The target was a pentatricopeptide repeat-containing protein from Mesangiospermae, possibly a single domain of it.

Target sequence: MILTCKLISNDIKLPLGIALVDMYAKCGQLQKSRMVFDSMTEKDGICWNAMISGYGMNGYAESALEIFRRMEESNVMPNEITFLCLLSADAGLAEEGKYVFARMLSYSLNPNLNHYTCMVDLLGRSGNLQEAKAMVLSMPMSPDNGVWGALLGHCKTYNQVEMRISIATYVINSEPENDGYYILLANLYSSIGRWEEAENVRRAMKERCSTGKKAAWSVL

Starting minibinder sequence: SAEEERQLAAAIRYAQDVLRDLERETGPLDERAFSRSLRRKVRRYEGGDAEVRAAEEEIAFMLRYAQRAYPDDPRGAVIRLVRLLIEFLRS

Here is the predicted structure of the unmutated complex.
């Protein structure tokens, strides 16, 4: 068809080209997405990231890495979004994720909370729970509920009750007004018959979460 | 070829007609109703010439894409994409 041939064989301007690459990939037309991408003579970082994301979300993590290597050979520098697309790729492997993370650091880019969540998911899916925990504990910024949730979720999947207790205890000590982790910790202690510890956690929650809101009153 | 040029011109007119409908309507974009409108409109162009059907398919992709990529204003996103398509096809 003439219209399709024009779209895949002509030098499409970046706004339309980027949209077509992303649109075709999200609509399950990955071959058309790649044909548009290949036909564009000028590509910016958004264009490269759209193609990498297209492969990653469709389960072609190796193809996403190949596009990334071609991006590195070009005059276009990878950015934080590039590495997020690579780390979030479906069917991505822990060893590939470690490589990608190291490459990000080699570009002097600082991983954000989303990059760490993706790494925790990669390590957790492979059962590397101690590595995932070590990464979270060594992060240069405070983990958010997304990072903790990913770590605890994989620990739950692998039935690591003692590790979940360790993590919840750490979070409570770091964020004493976060009542969700008190509930989790009490339930974990109860699940292994440590009733006294469960009761102590529930009492601490009542004091710290209620007192946290009423702590301003203690200065009166 | 002259026949190919006529079919492409019909696809451009189809896309322009779709653009007018999008610009005239207000409120939330109803994907199912608009998709039916796209398919119905194809019949008005020489029984659905190959290039008109290709344009319908591309605009249908734009509609699905806009709902996910631009949830705050999917109608505006489709309008912009169809304008870019028309500009490209005329170049």
């Amino acid at each position: 068809m003439i219209l399709t041939c024009k779209l895949i064989s002509n030098d499409i301007k970046l706004p339309l080209g980027i949209a077509l690459v992303d649109m075709y990939a999200k609509c399950g037309q990955l071959q058309k997405s790649r044909m548009v991408f290949d036909s564009m003579t000028e590509k910016d970082g958004i264009c490269w990231n759209a193609m990498i994301s297209g492969y990653g979300m469709n389960g072609y993590a190796e193809s996403a890495l190949e596009i990334f290597r071609r991006m590195e050979e070009s005059n276009v520098m990878p950015n934080e979004i590039t590495f997020l697309c690579l780390l979030s790729a479906d069917a991505g492997l822990a060893e590939e994720g470690k490589y990608v993370f190291a490459r990000m650091l080699s570009y002097s880019l600082n991983p954000n909370l989303n990059h760490y969540t993706c790494m925790v998911d990669l390590l957790g899916r492979s059962g590397n729970l101690q590595e995932a925990k070590a990464m979270v504990l060594s992060m240069p910024m405070s983990p958010d509920n997304g990072v903790w949730g990913a770590l605890l979720g994989h620990c739950k999947t692998y039935n690591q009750v003692e590790m979940r207790i360790s993590i919840a205890t750490y979070v409570i000590n770091s964020e004493p007004e976060n009542d969700g982790y008190y509930i989790l910790l009490a339930n974990l202690y109860s699940s292994i018959g440590r009733w006294e510890e469960a009761e102590n956690v529930r009492r601490a929650m009542k004091e710290r979460c209620s007192t946290g809101k009423k702590a301003a009153w203690s200065v009166l | 070829s002259a026949e190919e040029e006529r079919q492409l011109a019909a696809a451009i007119r189809y896309a322009q007609d779709v653009l007018r409908d999008l610009e005239r309507e207000t409120g939330p974009l109803d994907e199912r109703a608009f998709s039916r409108s796209l398919r119905r409109k194809v019949r008005r162009y020489e029984g659905g010439d190959a290039e008109v059907r290709a344009a319908e398919e591309e605009i249908a992709f734009m509609l699905r894409y806009a709902q996910r990529a631009y949830p705050d204003d999917p109608r505006g996103a489709v309008i912009r994409l169809v304008r870019l398509l028309i500009e490209f096809l005329r170049s």

All structures and outcomes described here were predicted by computation, and none was measured in an experiment.

## Mutant 1: F88W

Phe88, in the binder's fourth helix, lay against the target's Lys6, Leu7, Asn10, Ile12 and Leu16. Changing it to tryptophan was predicted to be severely damaging, and the starting design remained the incumbent, the best so far. The mutant could not be placed reliably on the target. The larger indole ring may have been difficult to fit into this mostly hydrophobic patch.

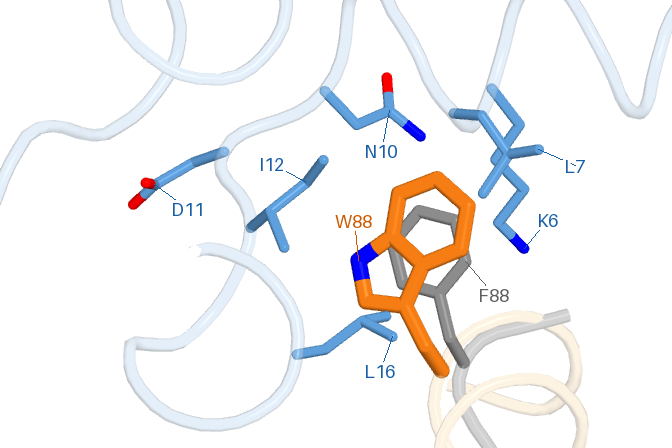
F88W is shown with target Lys6, Leu7, Ile12 and Leu16, with the old side chain gray, the new one orange and target residues blue. Only one of the repeated predictions is pictured each time, with dashes for its possible hydrogen bonds; the description keeps to bonds found in a majority of the models.

## Mutant 2: R64L

Arg64, in the binder's third helix, only grazed target Cys27. A leucine here was predicted to be tolerated, without displacing the incumbent. Leu64 made no lasting contact with the target, which suggested that the arginine had contributed little.

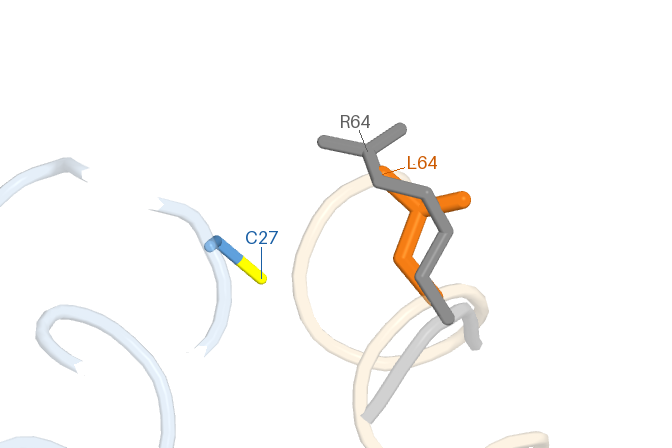
R64L is shown beside target Cys27.

## Mutant 3: A54R and L84T

Two binder positions changed together: Ala54 in helix 3, which touched target Met1, and Leu84 in helix 4, which rested on target Pro15 and Leu16. The pair was expected to hurt badly and was dropped. No dependable model of the complex emerged. Arginine added bulk and positive charge, while threonine offered less hydrophobic surface and suits helices less well than leucine; either could have been responsible.

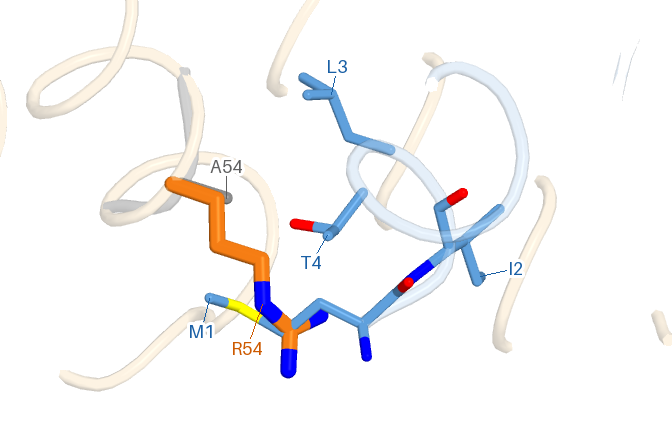
A54R is shown with target Met1, Ile2, Leu3 and Thr4, with the mutant laid onto the earlier design's pose.

## Mutant 4: A69S

Ala69, in binder helix 3, had no stable contact with the target. Its replacement by serine was predicted to be advantageous, and this mutant became the incumbent. Ser69 brushed target Lys26. A small hydroxyl group is a reasonable neighbor for a lysine, but so faint a contact did not fully explain the gain.

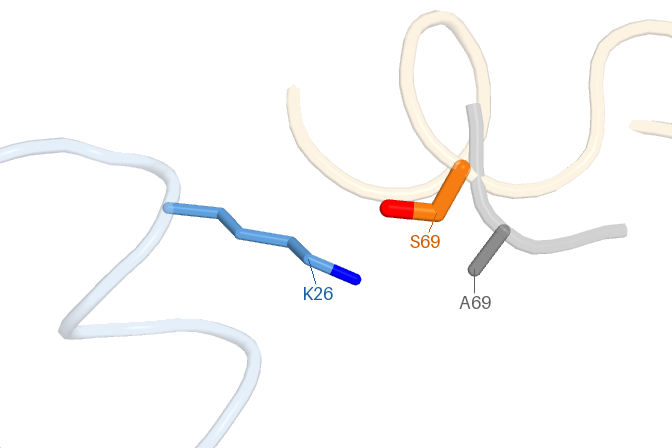
A69S is shown beside target Lys26.

## Mutant 5: E4V and L89F

The binder's Glu4, in helix 1, leaned on target Ile2, and its Leu89, in helix 4, met target Leu3 and Lys6. Changing both was expected to hurt, so the incumbent stayed. Val4 and Phe89 kept the same partners, while binder Leu8 picked up target Ile2 and binder Ser69 hydrogen-bonded to target Lys26. These contacts did not account for the setback, and neither change could be blamed alone.

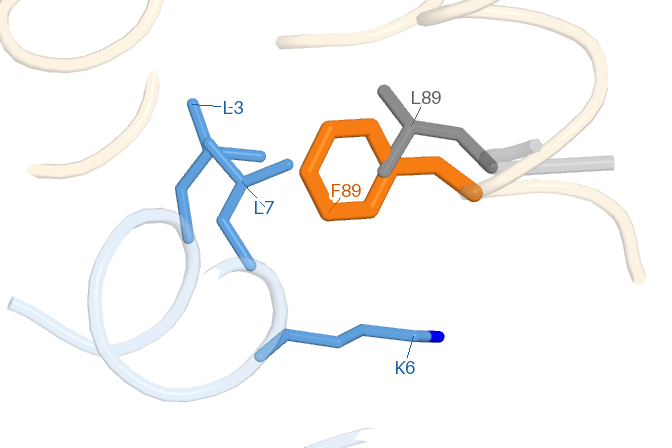
L89F is shown with target Leu3, Lys6 and Leu7.

## Mutant 6: F88W

Tryptophan was tried again, now in the binder carrying Ser69, where Phe88 still touched target Lys6, Leu7, Asn10, Ile12 and Leu16. The prediction was that the change would be damaging, and it was discarded. Trp88 hydrogen-bonded to the backbone of target Lys6 and exchanged Asn10 for Asp11, keeping its other neighbors. Plausibly the ring was too bulky for the site, a cost that the new bond did not repay.

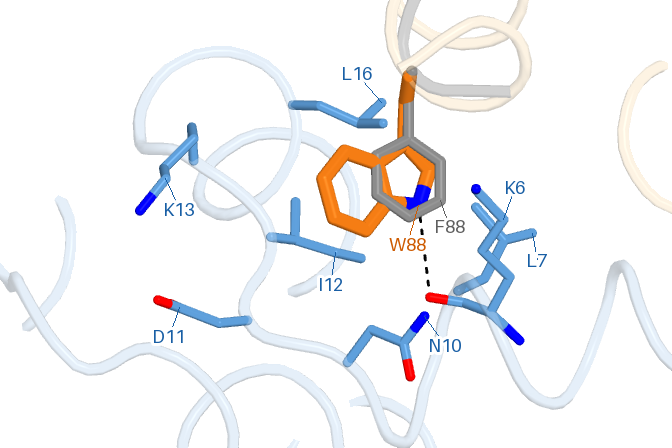
F88W is shown with target Lys6, Leu7, Asp11, Ile12 and Leu16.

## Mutant 7: A54K

In the incumbent, binder Ala54 sat at the edge of contact with target Met1, Leu3 and Thr4. Lysine in its place was expected to hurt and was not kept. Lys54 touched the same residues just as lightly, so its length bought nothing. Together with the mutant containing A54R, this hinted that positive charge was unwelcome near the start of the target chain.

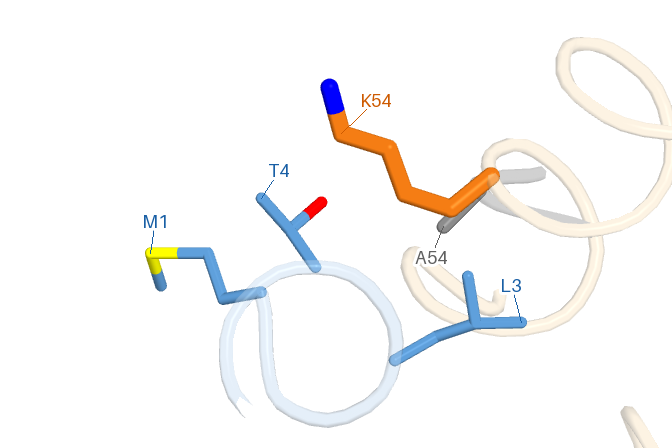
A54K is shown with target Met1, Leu3 and Thr4.

## Mutant 8: F61R

Phe61, in binder helix 3, covered the target's Met23, Tyr24, Cys27 and Gln29. Arginine here was predicted to be advantageous, making this the new incumbent. Arg61 retained contact with Met23, Tyr24 and Cys27, although its charge came close to the like charge of target Lys32. A flexible side chain may have followed this surface better than a rigid ring, with its hydrocarbon stem supplying the packing.

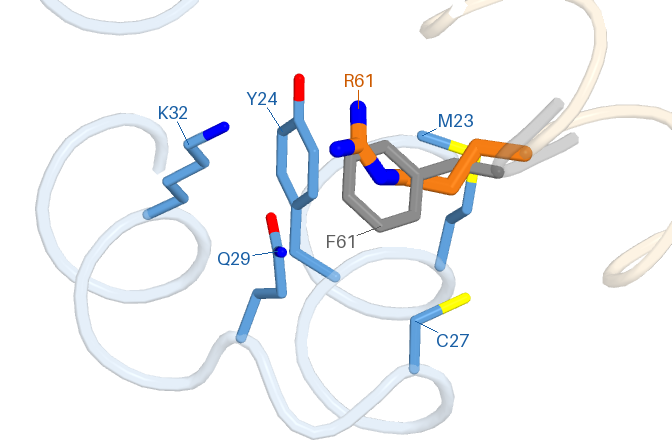
F61R is shown with target Met23, Tyr24, Cys27, Gln29 and Lys32.

## Mutant 9: E58K

Glu58, in binder helix 3, lay against target Leu7 and Tyr24 and formed a hydrogen bond with the tyrosine. Reversing its charge was predicted to be highly damaging, and the incumbent stood. The mutant had no trustworthy bound arrangement. Lysine cannot accept a hydrogen bond as a carboxylate does, and it was probably also repelled by nearby target Lys32.

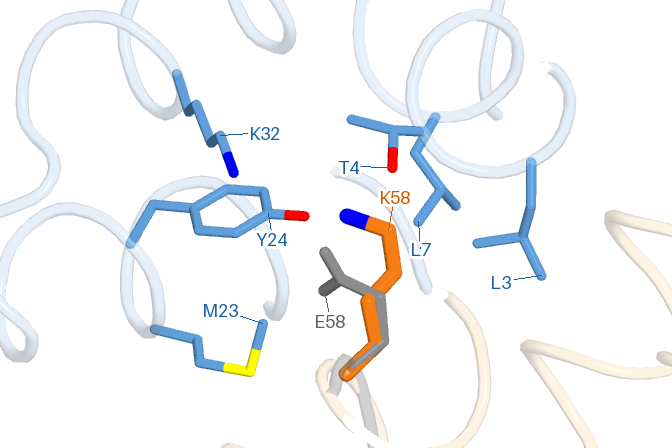
E58K is shown with target Leu7, Tyr24 and Lys32, with the mutant laid onto the earlier design's pose.

## Mutant 10: R61K

Binder Arg61 rested on target Met23, Tyr24 and Cys27, near Lys32. The swap to lysine was expected to make little difference, so arginine stayed. Lys61 gave up Tyr24 but kept Met23 and Cys27, hydrogen-bonded to target Gln29, and remained near Lys32. Arginine's guanidinium group was apparently not essential.

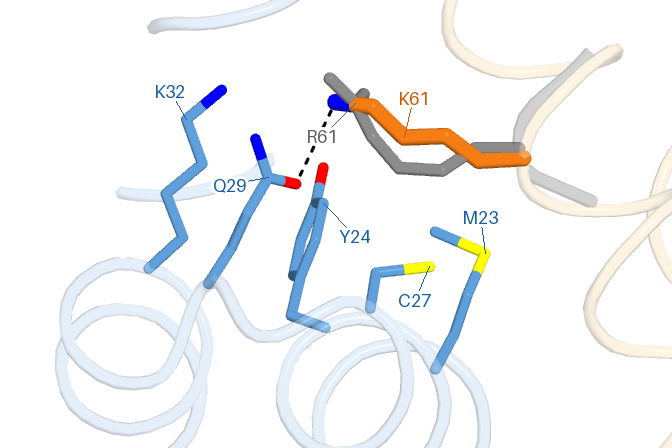
R61K is shown with target Met23, Tyr24, Cys27, Gln29 and Lys32.

## Mutant 11: L84F and F88L

This mutant exchanged residues one turn apart in binder helix 4: Leu84, against target Pro15 and Leu16, and Phe88, against target Lys6, Leu7, Asn10, Ile12 and Leu16. The exchange was predicted to be damaging and was set aside.

Phe84 now met target Ile12, Leu16 and Leu20, and Leu88 met target Leu3, Lys6, Leu7 and Asn10. Binder Glu58 gained a salt bridge with target Lys32 but left Leu7, while binder Glu51 lost target Met1 and its hydrogen bond to the Leu3 backbone. Moving the ring seemed to have shifted the whole interface, even though the composition was unchanged.

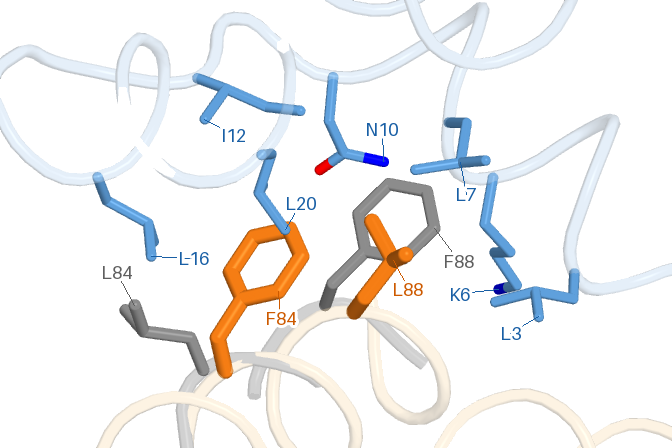
L84F and F88L are shown with target Leu3, Lys6, Leu7, Ile12, Leu16 and Leu20, with the old binder laid onto the new pose.

## Mutant 12: A54E and F88H

Binder Ala54 touched target Met1, and binder Phe88 occupied the patch formed by target Lys6, Leu7, Asn10, Ile12 and Leu16. Together, glutamate and histidine were expected to help, and both entered the incumbent.

Glu54 lay against target Leu3 and hydrogen-bonded to Thr4. His88 hydrogen-bonded to the target's Lys6 backbone and touched Lys6, Asp11, Ile12 and Leu16. Elsewhere in the binder, Arg61 bonded to target Gln29 and the Ser91 backbone to target Lys6, while Leu85 loosened from target Leu7. Histidine may have offered the same backbone bond as tryptophan without the bulk, and glutamate supplied an acceptor that lysine lacked. The credit could not be divided between them.

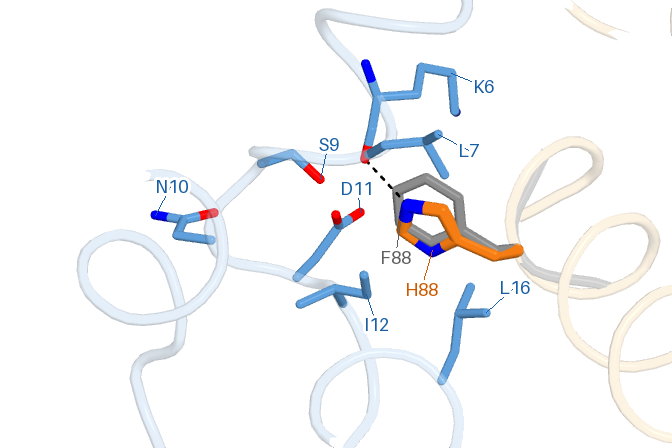
F88H is shown with target Lys6, Leu7, Asp11, Ile12 and Leu16.

## Mutant 13: R61L

Binder Arg61 now touched target Met23 and Tyr24 and hydrogen-bonded to Gln29, still close to Lys32. Leucine was predicted to be tolerated, leaving the incumbent in place. Leu61 contacted target Met23, Tyr24 and Cys27, while binder Glu54 reached target Met1 and binder Arg68 bonded to the target's Lys26 backbone. Losing the Gln29 bond may have been offset by relief from charge repulsion. Position 61 seemed to need nonaromatic packing more than any particular charge.

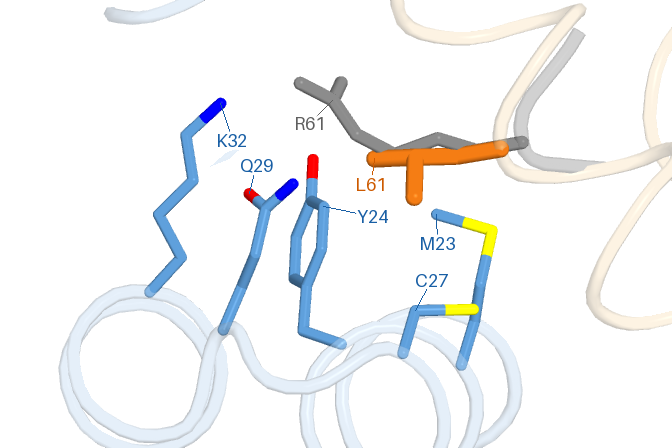
R61L is shown with target Met23, Tyr24, Cys27, Gln29 and Lys32.

## Mutant 14: T26G

Thr26 lay in a binder loop and had no regular partner on the target. Glycine was expected neither to help nor to hurt, and was not adopted. It too stayed out of contact, and the loop presumably absorbed the added flexibility.

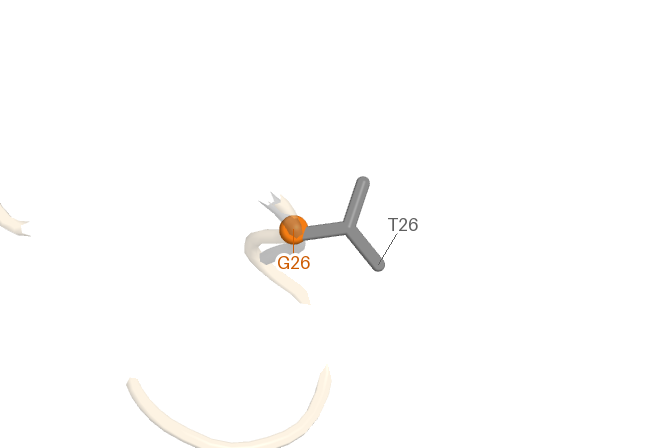
T26G is shown, with no target residue close enough to draw.

## Mutant 15: Q67N

Gln67 belonged to binder helix 3 but did not engage the target. Shortening it to asparagine was predicted to be neutral, and glutamine was retained. Asn67 likewise found no partner, so the length of this side chain probably mattered little.

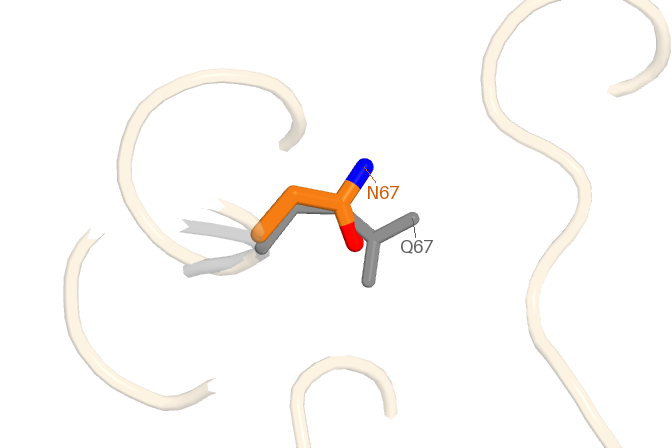
Q67N is shown, with no target residue close enough to draw.

## Mutant 16: R43P and L85Y

Arg43, in binder helix 2, made no sustained target contact, while Leu85, in helix 4, skimmed target Leu7 and Leu16. This combination was expected to hurt and was not carried forward.

Pro43 remained out of contact, and Tyr85 only brushed target Leu3 and Leu16. Binder Gln7 and Ala11 reached target Ile2 and Leu3, respectively, but binder Leu8 lost Ile2 and Glu58 lost Leu7. The hydrogen bond from binder His88 moved from the target's Lys6 backbone to that of Leu7. Proline may have distorted its helix, or the larger tyrosine may have nudged the interface.

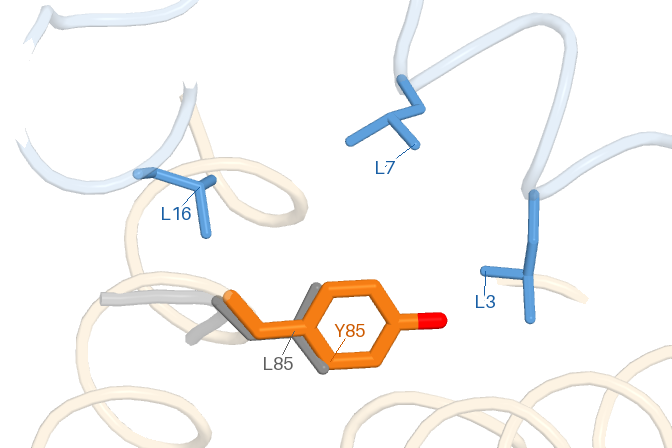
L85Y is shown with target Leu3, Leu7 and Leu16.

## Mutant 17: E51G and L85Y

Glu51, in binder helix 3, touched target Met1 and Ile2 and hydrogen-bonded to the backbone of Ile2 and Leu3. Its change to glycine accompanied tyrosine in place of binder Leu85, which lightly touched target Leu7 and Leu16. The two were predicted to be tolerated, and the incumbent was unchanged.

Gly51 only grazed target Leu3, but Tyr85 settled against target Leu7, and binder Glu54 took over contact with Met1 and the bond to the Ile2 backbone. Binder Leu8, Glu58 and His88 again lost their links to target Ile2, Leu7 and the Lys6 backbone, respectively. Glu54 may have compensated for the missing glutamate. Because those losses recurred without a penalty, suspicion in mutant 16 leaned toward the proline, without proof.

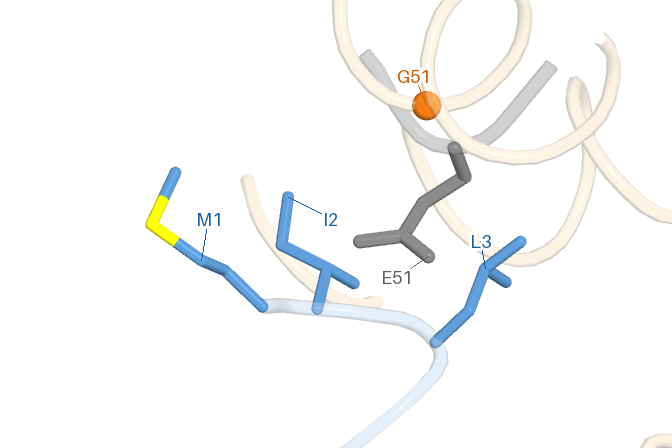
E51G is shown with target Met1, Ile2 and Leu3.

## Mutant 18: V42P and R90E

Neither Val42, in binder helix 2, nor Arg90, in helix 4, held any persistent contact with the target. The double change was expected to have little effect and was not kept. Pro42 and Glu90 also stayed clear of the target, which probably explained the indifference, although proline within a helix is usually a risk.

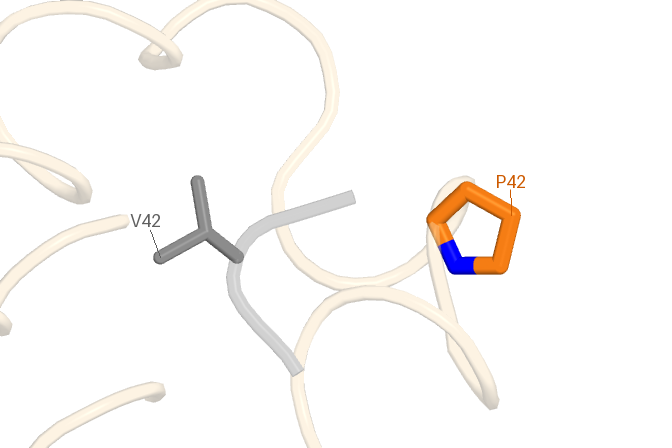
V42P is shown with the old binder laid onto the new pose and no target residue close enough to draw.

## What the target wanted

The best design was mutant 12, carrying A54E, F61R, A69S and F88H. It was predicted to be far better than the starting design, and its interface was modelled with confidence.

Final sequence: SAEEERQLAAAIRYAQDVLRDLERETGPLDERAFSRSLRRKVRRYEGGDAEVREAEEEIARMLRYAQRSYPDDPRGAVIRLVRLLIEHLRS

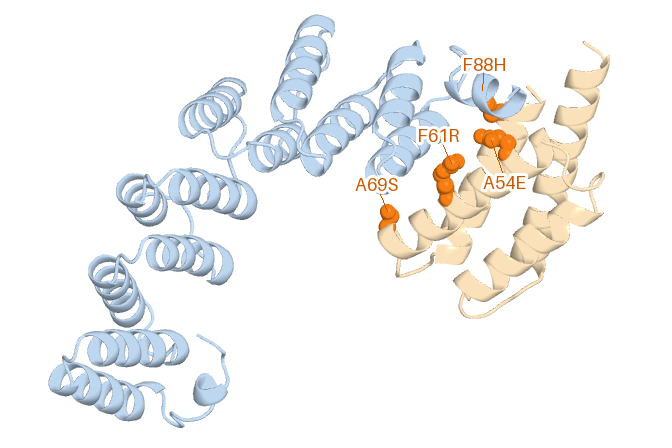
The final complex is shown with the target pale blue, the binder pale orange and side chains differing from the start as orange spheres.

Binder helices 3 and 4 carried most of the interface. In helix 3, the predictions favored glutamate at 58, bonded to target Tyr24, and a nonaromatic side chain at 61 over target Met23 and Tyr24, where arginine, lysine and leucine served similarly. They also favored serine at 69, and Glu54, bonded to target Thr4, in combination with His88. Binder Glu51 held the start of the target chain but was dispensable alongside Glu54 and Tyr85. Binder Met62 and Tyr65 covered target Met23, with Tyr65 also bonding to Asp22, though neither was varied.

In helix 4, the predictions favored a compact ring at 88, with histidine able to bond to the target's Lys6 backbone. The best design kept leucines at 84, against target Pro15 and Leu16, and at 89, against target Leu3 and Lys6; replacements there fared worse, but were tried only in pairs. The predictions argued against tryptophan at 88, positive charge at 54 or 58, and exchanging the residues at 84 and 88.